# Designing a minibinder for nuclear transport factor 2

Target, nuclear transport factor 2: MSFPEIARAFVSHYYPTFDSGLSARNNLASLYRPESMLTWESNQVQGTQNIIAQLTKPGLEKVKHAVTTTDAQPSPGNGVVVVVTGSMVIDEAYDKPLTFTETFHLQPIPGQPGGFFVYNQIFKLILG

Starting binder: MSERERERRREIEELLKRLARAQGVSIDSPEYRELRRRADRYGPSLAGIFLSAGTDEAERDLYRRFRRYVRRNR

All structures and effects on binding described here are computed, and none has been tested by experiment.

## Helices 2 to 4 and the target's strands and loops

Problem: How does S52D, in binder helix 3, compare with the starting design?

Solution: S52D ranks lower, so the starting design remains the incumbent, the best so far. Binder S52 hydrogen-bonds to target W40, makes a backbone hydrogen bond to target Q54 and rests against target L60. The variant has no reliable modeled position, but a charged carboxylate plausibly suits this partly hydrophobic site less well than a small hydroxyl.

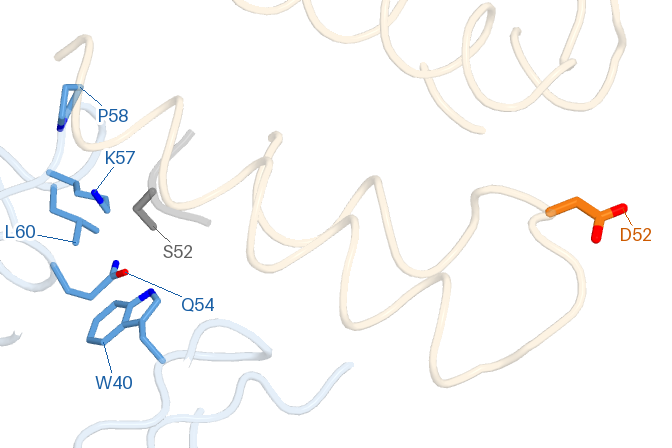
S52D is overlaid on the earlier pose, with the old side chain gray, the new one orange and target residues, including W40, Q54 and L60, blue. Here and below, any dashes link polar atoms that lie close in one sampled model; some don't hold up in repeat predictions, and the text doesn't count them.

Problem: What does Y42R/L46M/Y69G do across helices 2, 3 and 4?

Solution: The predicted effect is negative. In the incumbent, binder Y42 lies against target L98, which binder L46 only grazes, while binder Y69 covers target L127 and G128. The new contacts are uncertain. Losing the aromatic rings may cost hydrophobic packing, though no substitution can be singled out.

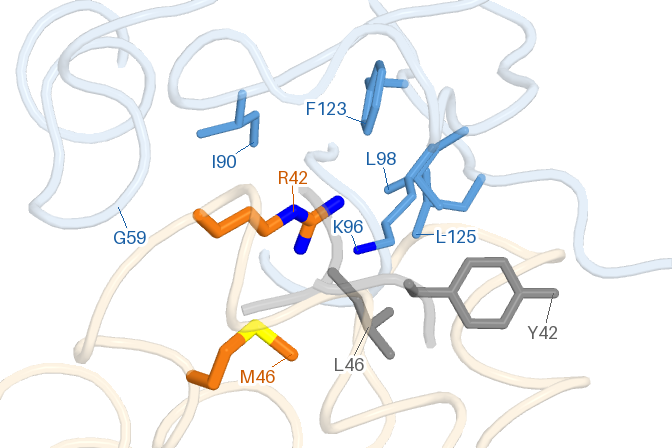
Y42R/L46M is overlaid on the earlier pose near target I90, L98 and L125.

Problem: What follows when A58Q lengthens a side chain in helix 4?

Solution: Predicted binding is weaker. The methyl group of binder A58 fits against target S42 and N43. Glutamine may be too long for that space, although the modeled complex is too uncertain to confirm crowding.

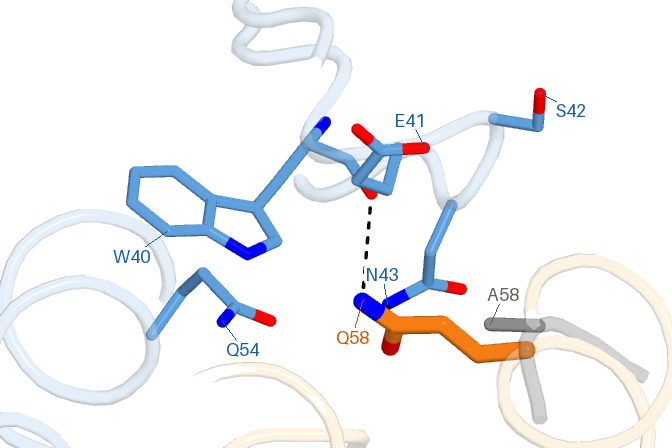
A58Q appears beside target S42 and N43.

Problem: How does R65Q, which removes a charge from helix 4, fare?

Solution: This design ranks lower. Binder R65 forms a salt bridge with target E41 and a hydrogen bond to the backbone of target L125, while lying near the like charge of target K124. Glutamine's placement is unresolved, but it cannot form the salt bridge, and that loss probably outweighs any relief from repulsion.

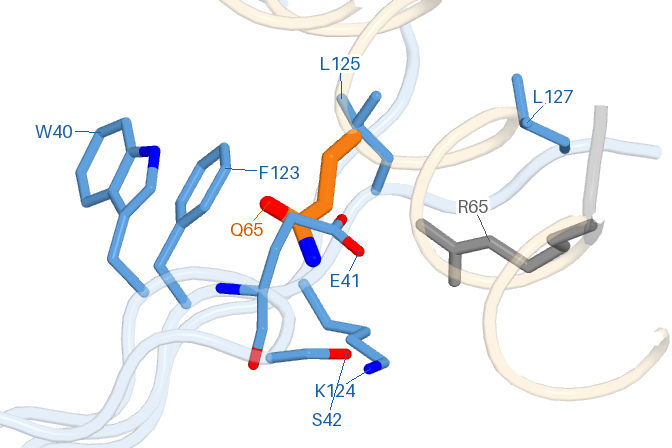
R65Q is overlaid on the earlier pose near target E41, K124 and L125.

Problem: What is the effect of Y42M in helix 2?

Solution: Y42M ranks far higher and becomes the incumbent. Where tyrosine presses against target L98, methionine lightly brushes target K96, L98 and L127. A flexible, nonpolar chain may settle near these leucines more easily than a rigid ring, but such faint contacts do not explain the size of the gain.

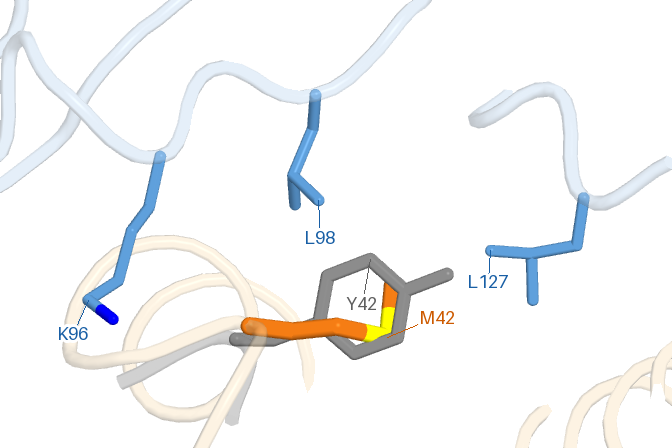
Y42M is shown with target K96, L98 and L127.

Problem: With M42 in place, how does R9E/S45Q/D61Q compare?

Solution: Predicted binding is much weaker, and no dependable arrangement emerges for the complex. In the incumbent, R9 in helix 1 has no lasting target contact, and D61 in helix 4 hydrogen-bonds to target S42. Binder S45, in helix 3, nestles against target V89, I90 and L98 and hydrogen-bonds to the I90 backbone. Glutamine could disrupt that close fit, but this design does not isolate the cause.

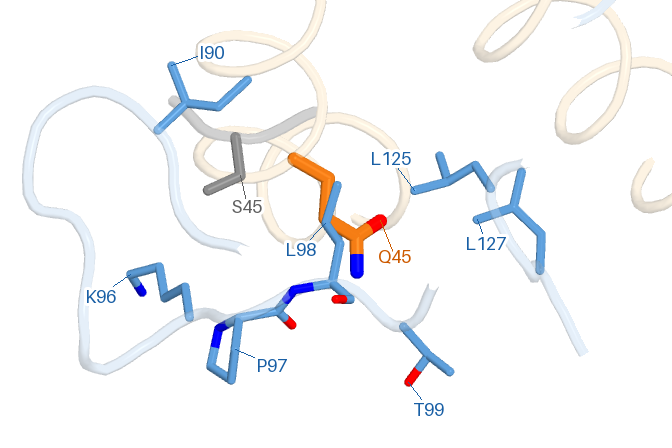
S45Q is overlaid on the earlier pose near target I90, K96 and L98.

Problem: What happens with D61A alone in helix 4?

Solution: The predicted effect is positive, and D61A joins the incumbent. Aspartate hydrogen-bonds to target S42 but sits near the negative charge of target E41, whereas alanine just skims S42. Elsewhere, binder R4 gains packing against target D91. Removing the repulsion appears to be worth more than keeping the hydrogen bond.

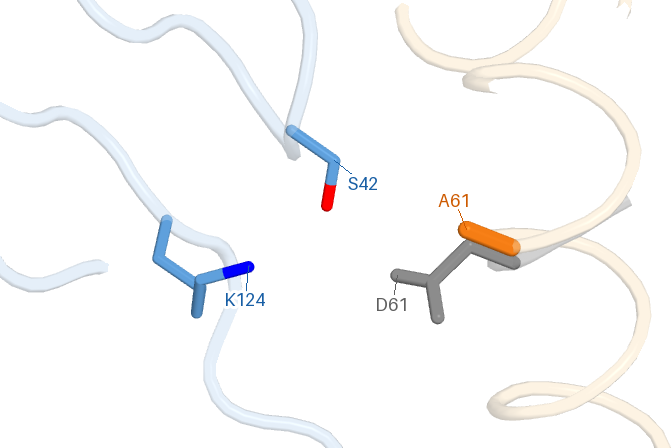
D61A is shown with target S42 and K124.

## Helix 1 and the serines of helix 3

Problem: How does E11Q in helix 1 affect the ranking?

Solution: The ranking is essentially unchanged, and the substitution is not kept. Neither glutamate nor glutamine makes a persistent contact with the target, so this charge seems to matter little to the interface.

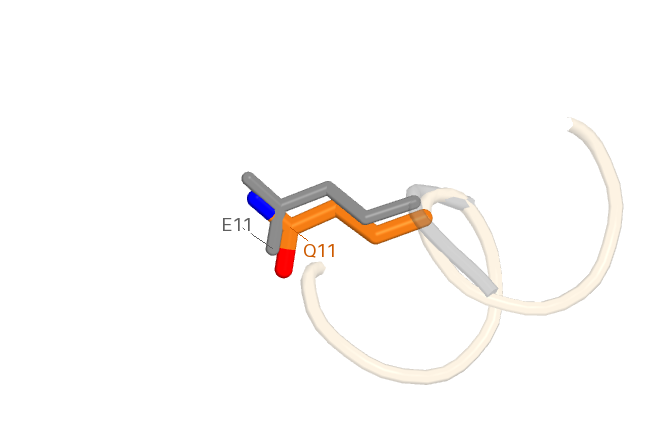
E11Q is shown with no target residue close enough to draw.

Problem: What does S45Q do on its own?

Solution: It ranks far lower. Binder S45 reaches the backbone of target I90 while fitting against target V89 and L98. The glutamine variant cannot be placed with confidence, but the result suggests that being polar is not enough here and that the side chain also needs to be short.

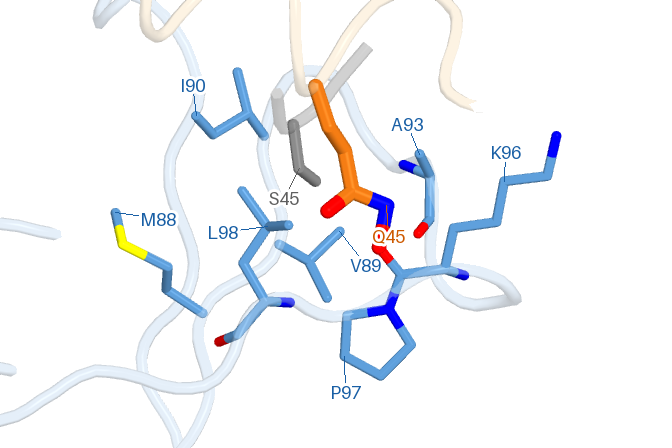
S45Q appears among target V89, I90 and L98.

Problem: How does S45Q/G48V/S52A, all within helix 3, fare?

Solution: The predicted effect is strongly negative, with no trustworthy picture of the new contacts. Binder G48 lies just within reach of target P58, G59, L60 and I90, where valine would add bulk. S52A removes the hydroxyl that bonds to target W40. Either might hurt, but S45Q alone already causes a large drop.

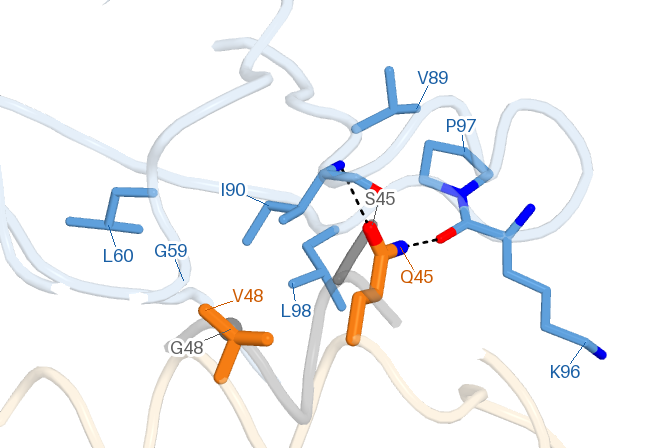
S45Q/G48V is shown near target G59, L60, I90 and L98.

Problem: What results from E34A/S45Q/S52A, in helices 2 and 3?

Solution: This design ranks much lower. Binder position 34 has no stable target contact before or after. Binder Q45 hydrogen-bonds to the backbone of target K96 instead of I90. Binder A52 keeps the backbone bond to target Q54 and touches target W40 and L60, but the hydrogen bond to W40 is gone.

Nearby, binder I49 trades target F123 for W40 and L98, and binder P44 loses target A93, while binder Y69 gains a hydrogen bond to the backbone of target L127. Helix 3 seems to shift into a less favorable fit despite the added contacts.

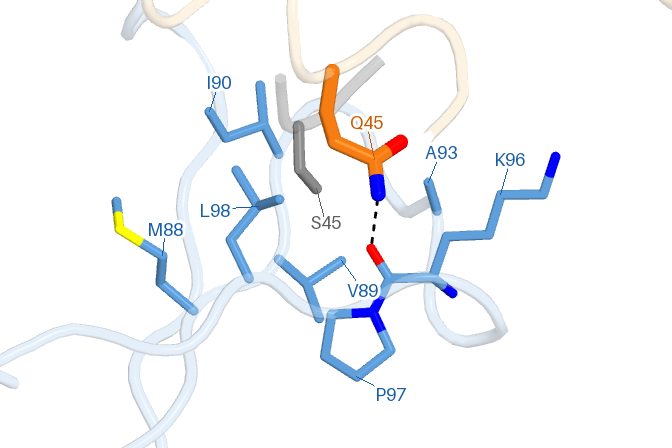
S45Q is shown with target I90, A93, K96 and L98.

Problem: How does I12L/K17E/Q23E, all in helix 1, compare with the incumbent?

Solution: Predicted binding is stronger, and all three substitutions are carried forward. None of these positions holds a steady contact with the target in either design, so the contacts do not explain the gain. Helix stability or the more negative overall charge might contribute, but no single substitution can take the credit.

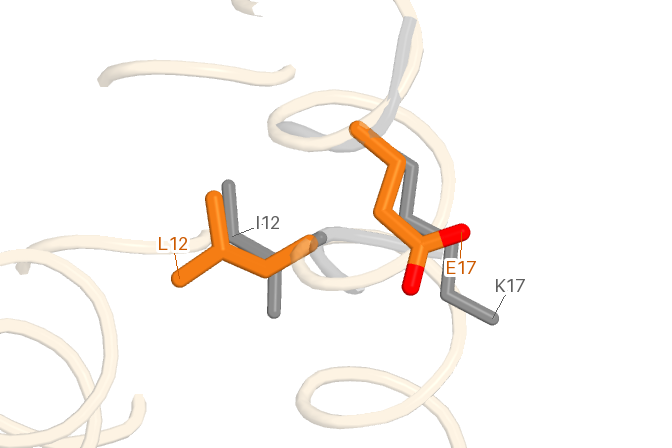
I12L/K17E is shown with no target residue near enough to draw.

Problem: What is the effect of S45Q/S52A/R60L, in helices 3 and 4?

Solution: It ranks far below the incumbent. Binder position 60 does not engage the target as arginine or leucine. Binder Q45 again bonds to the backbone of target K96 in place of I90, and A52 cannot hydrogen-bond to target W40. Binder I49 exchanges target M88 and F123 for W40 and L98, and binder P44 leaves target A93. This recurring pattern suggests that the serines help seat the whole helix.

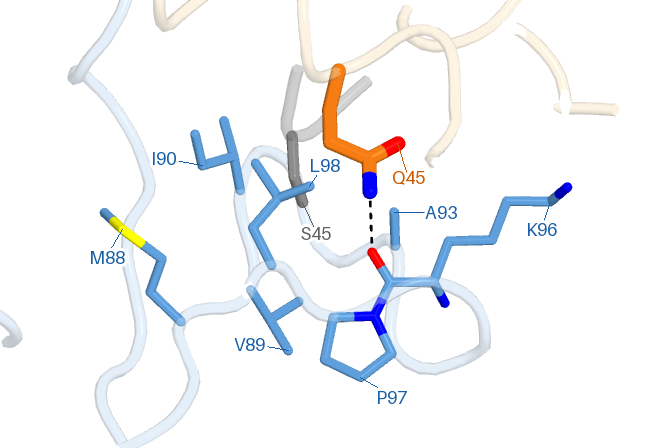
S45Q appears near target M88, I90, A93 and K96.

## Helix 3, its adjoining loop and the flanking helices

Problem: What does R4H/G54Y/L62Y do in helix 1, the loop after helix 3, and helix 4?

Solution: Predicted binding is far weaker. Binder R4 forms a salt bridge with target D91. Binder G54 grazes target N43, Q54 and K57, and binder L62 grazes target E41. The variant's binding geometry is unresolved. Mostly neutral histidine would probably give up the salt bridge, and the tyrosines may crowd their surroundings, but these effects cannot be separated.

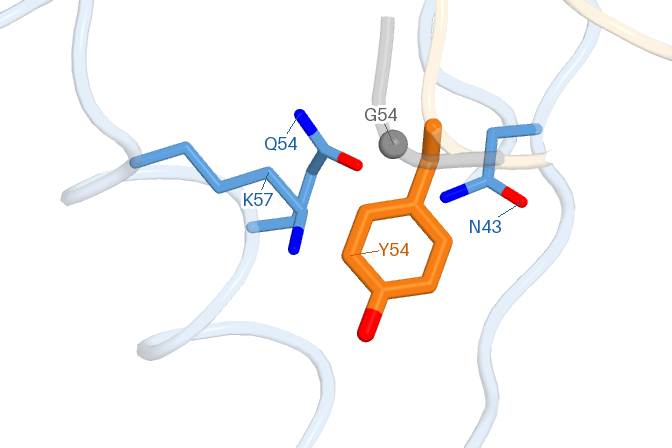
G54Y is overlaid on the earlier pose beside target N43, Q54 and K57.

Problem: How does G48S/T55S/F66Y, running from helix 3 through the loop to helix 4, fare?

Solution: The design ranks much lower. Binder S48 gains a hydrogen bond to the backbone of target G59 and packs against G59 and I90, while binder S55 gains one to target N43. Either ring at position 66 only brushes target L127. However, binder S45 loses its packing with target V89, as does binder L51 with target G59. New hydrogen bonds must pay for displacing water, and here they may not make up for the disturbed packing.

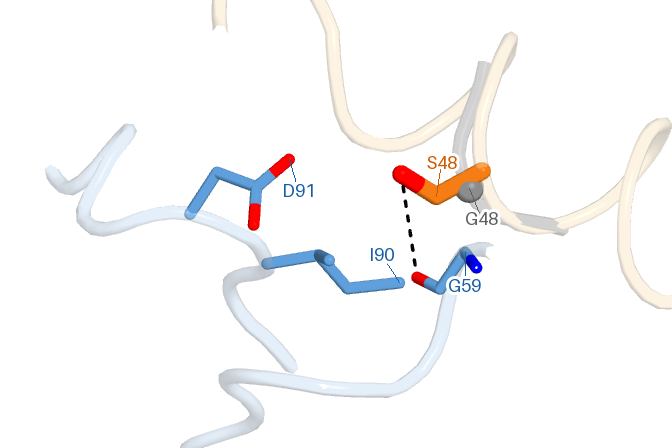
G48S is shown with target G59, I90 and D91.

Problem: What follows from R41A/S45N/I49R, in helices 2 and 3?

Solution: The predicted effect is large and negative. Binder R41 has only marginal contact with target K96, but S45 bonds to the target I90 backbone, and I49 sits in a hydrophobic patch formed by target M88, I90, F123 and L125. Burying arginine there is likely to be costly, and asparagine may be too big for position 45. Both are inferences, since the substitutions come together and yield no reliable complex.

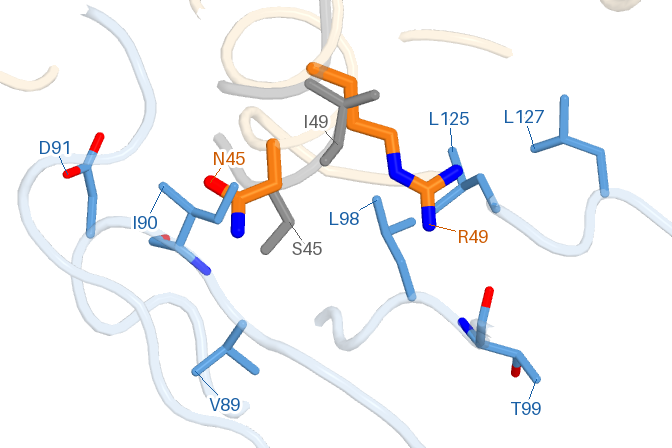
S45N/I49R is overlaid on the earlier pose near target I90, L98 and L125.

Problem: How does R8L/M42K/L51W, across helices 1, 2 and 3, compare?

Solution: It ranks far lower. Binder L8 touches target D91 but cannot replace arginine's salt bridges to target E61 and D91. Binder K42 stays loosely beside target K96 and L98 while losing L127. Binder W51 only skims target P58 and G59, where leucine lies snugly against G59, and binder A58 loses target N43. Lost charge pairing, a positive charge near K96 and looser packing could each contribute.

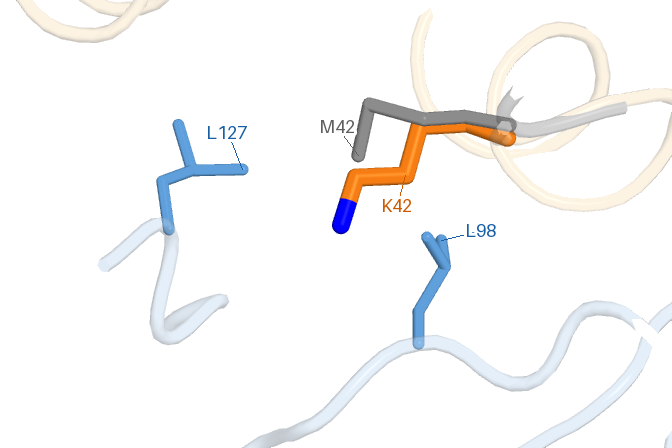
M42K is shown with target L98 and L127.

Problem: What happens with R4K/P44R/L62Y, in helices 1, 3 and 4?

Solution: Predicted binding is much weaker. In the incumbent, R4 pairs with target D91, P44 rests on target A93, and L62 scarcely reaches target E41. The variant's contacts cannot be established. Lysine preserves the charge at position 4, while arginine and tyrosine add bulk that may fit poorly, but the blame cannot be assigned to any one of them.

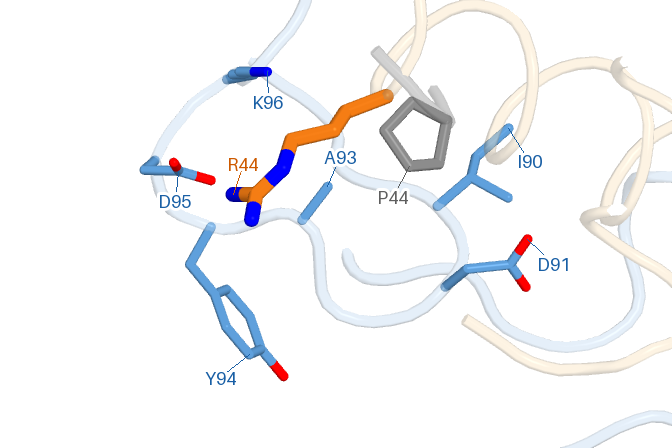
P44R is overlaid on the earlier pose near target D91, A93 and K96.

Problem: What does S45Q alone do now that the incumbent carries I12L/K17E/Q23E?

Solution: Once again it ranks far lower. Glutamine lies against target I90, A93, K96 and L98, but gives up V89 and moves the hydrogen bond from the I90 backbone to that of K96. Binder P44 loses target A93, and binder I49 swaps target F123 for L98. Because S52 is intact, S45Q is enough to produce these shifts, probably by nudging helix 3 out of place.

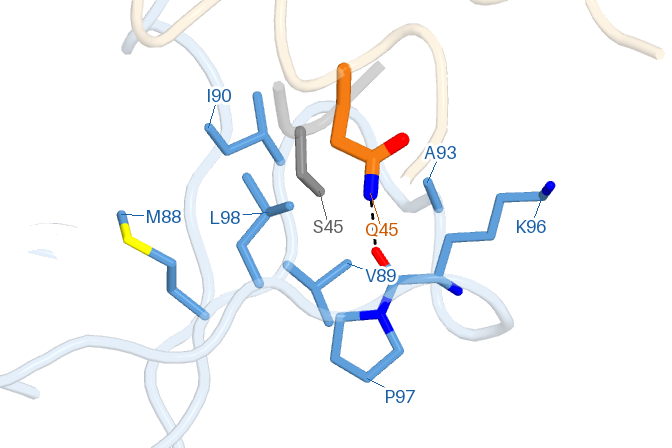
S45Q appears among target I90, A93, K96 and L98.

## The whole interface

The best design carries I12L/K17E/Q23E/Y42M/D61A. It ranks far higher than the starting design, and its interface is predicted with confidence.

Its sequence is: MSERERERRRELEELLERLARAEGVSIDSPEYRELRRRADRMGPSLAGIFLSAGTDEAERALYRRFRRYVRRNR

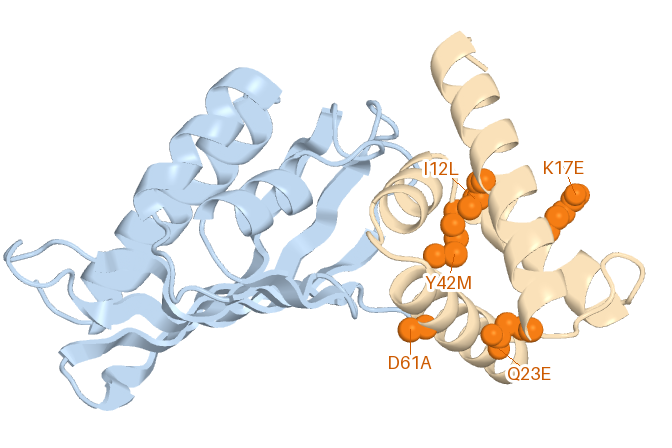
The final complex shows the target in pale blue and the binder in pale orange, with the side chains of I12L/K17E/Q23E/Y42M/D61A as orange spheres.

The predictions favor a binder whose helix 3 lies closely against the target. Hydrophobic I49 fills the patch of target M88, I90, F123 and L125. On either side, small hydroxyl side chains supply hydrogen bonds, from S45 to the target I90 backbone and from S52 to target W40. Binder P44, G48 and L51 complete the fit, although they, like I49, are changed only in combinations.

Around this core, the predictions favor positive side chains facing the target's acidic loop residues. The clearest case is binder R65 with target E41, with less direct support for binder R4 with target D91 and binder R8 with target E61 and D91. They also favor flexible, nonpolar methionine at binder position 42 and small, neutral alanines at 58 and 61, and the best design retains aromatic Y69 against target L127 and G128.

The predictions argue most firmly against glutamine at binder position 45, and also against acidic residues at 52 or 61 and glutamine at 58 or 65. The combined designs further suggest avoiding positive charge at 42 or 49, extra bulk at 44, 48 or 54, and new hydrogen bonds that come at the expense of existing packing.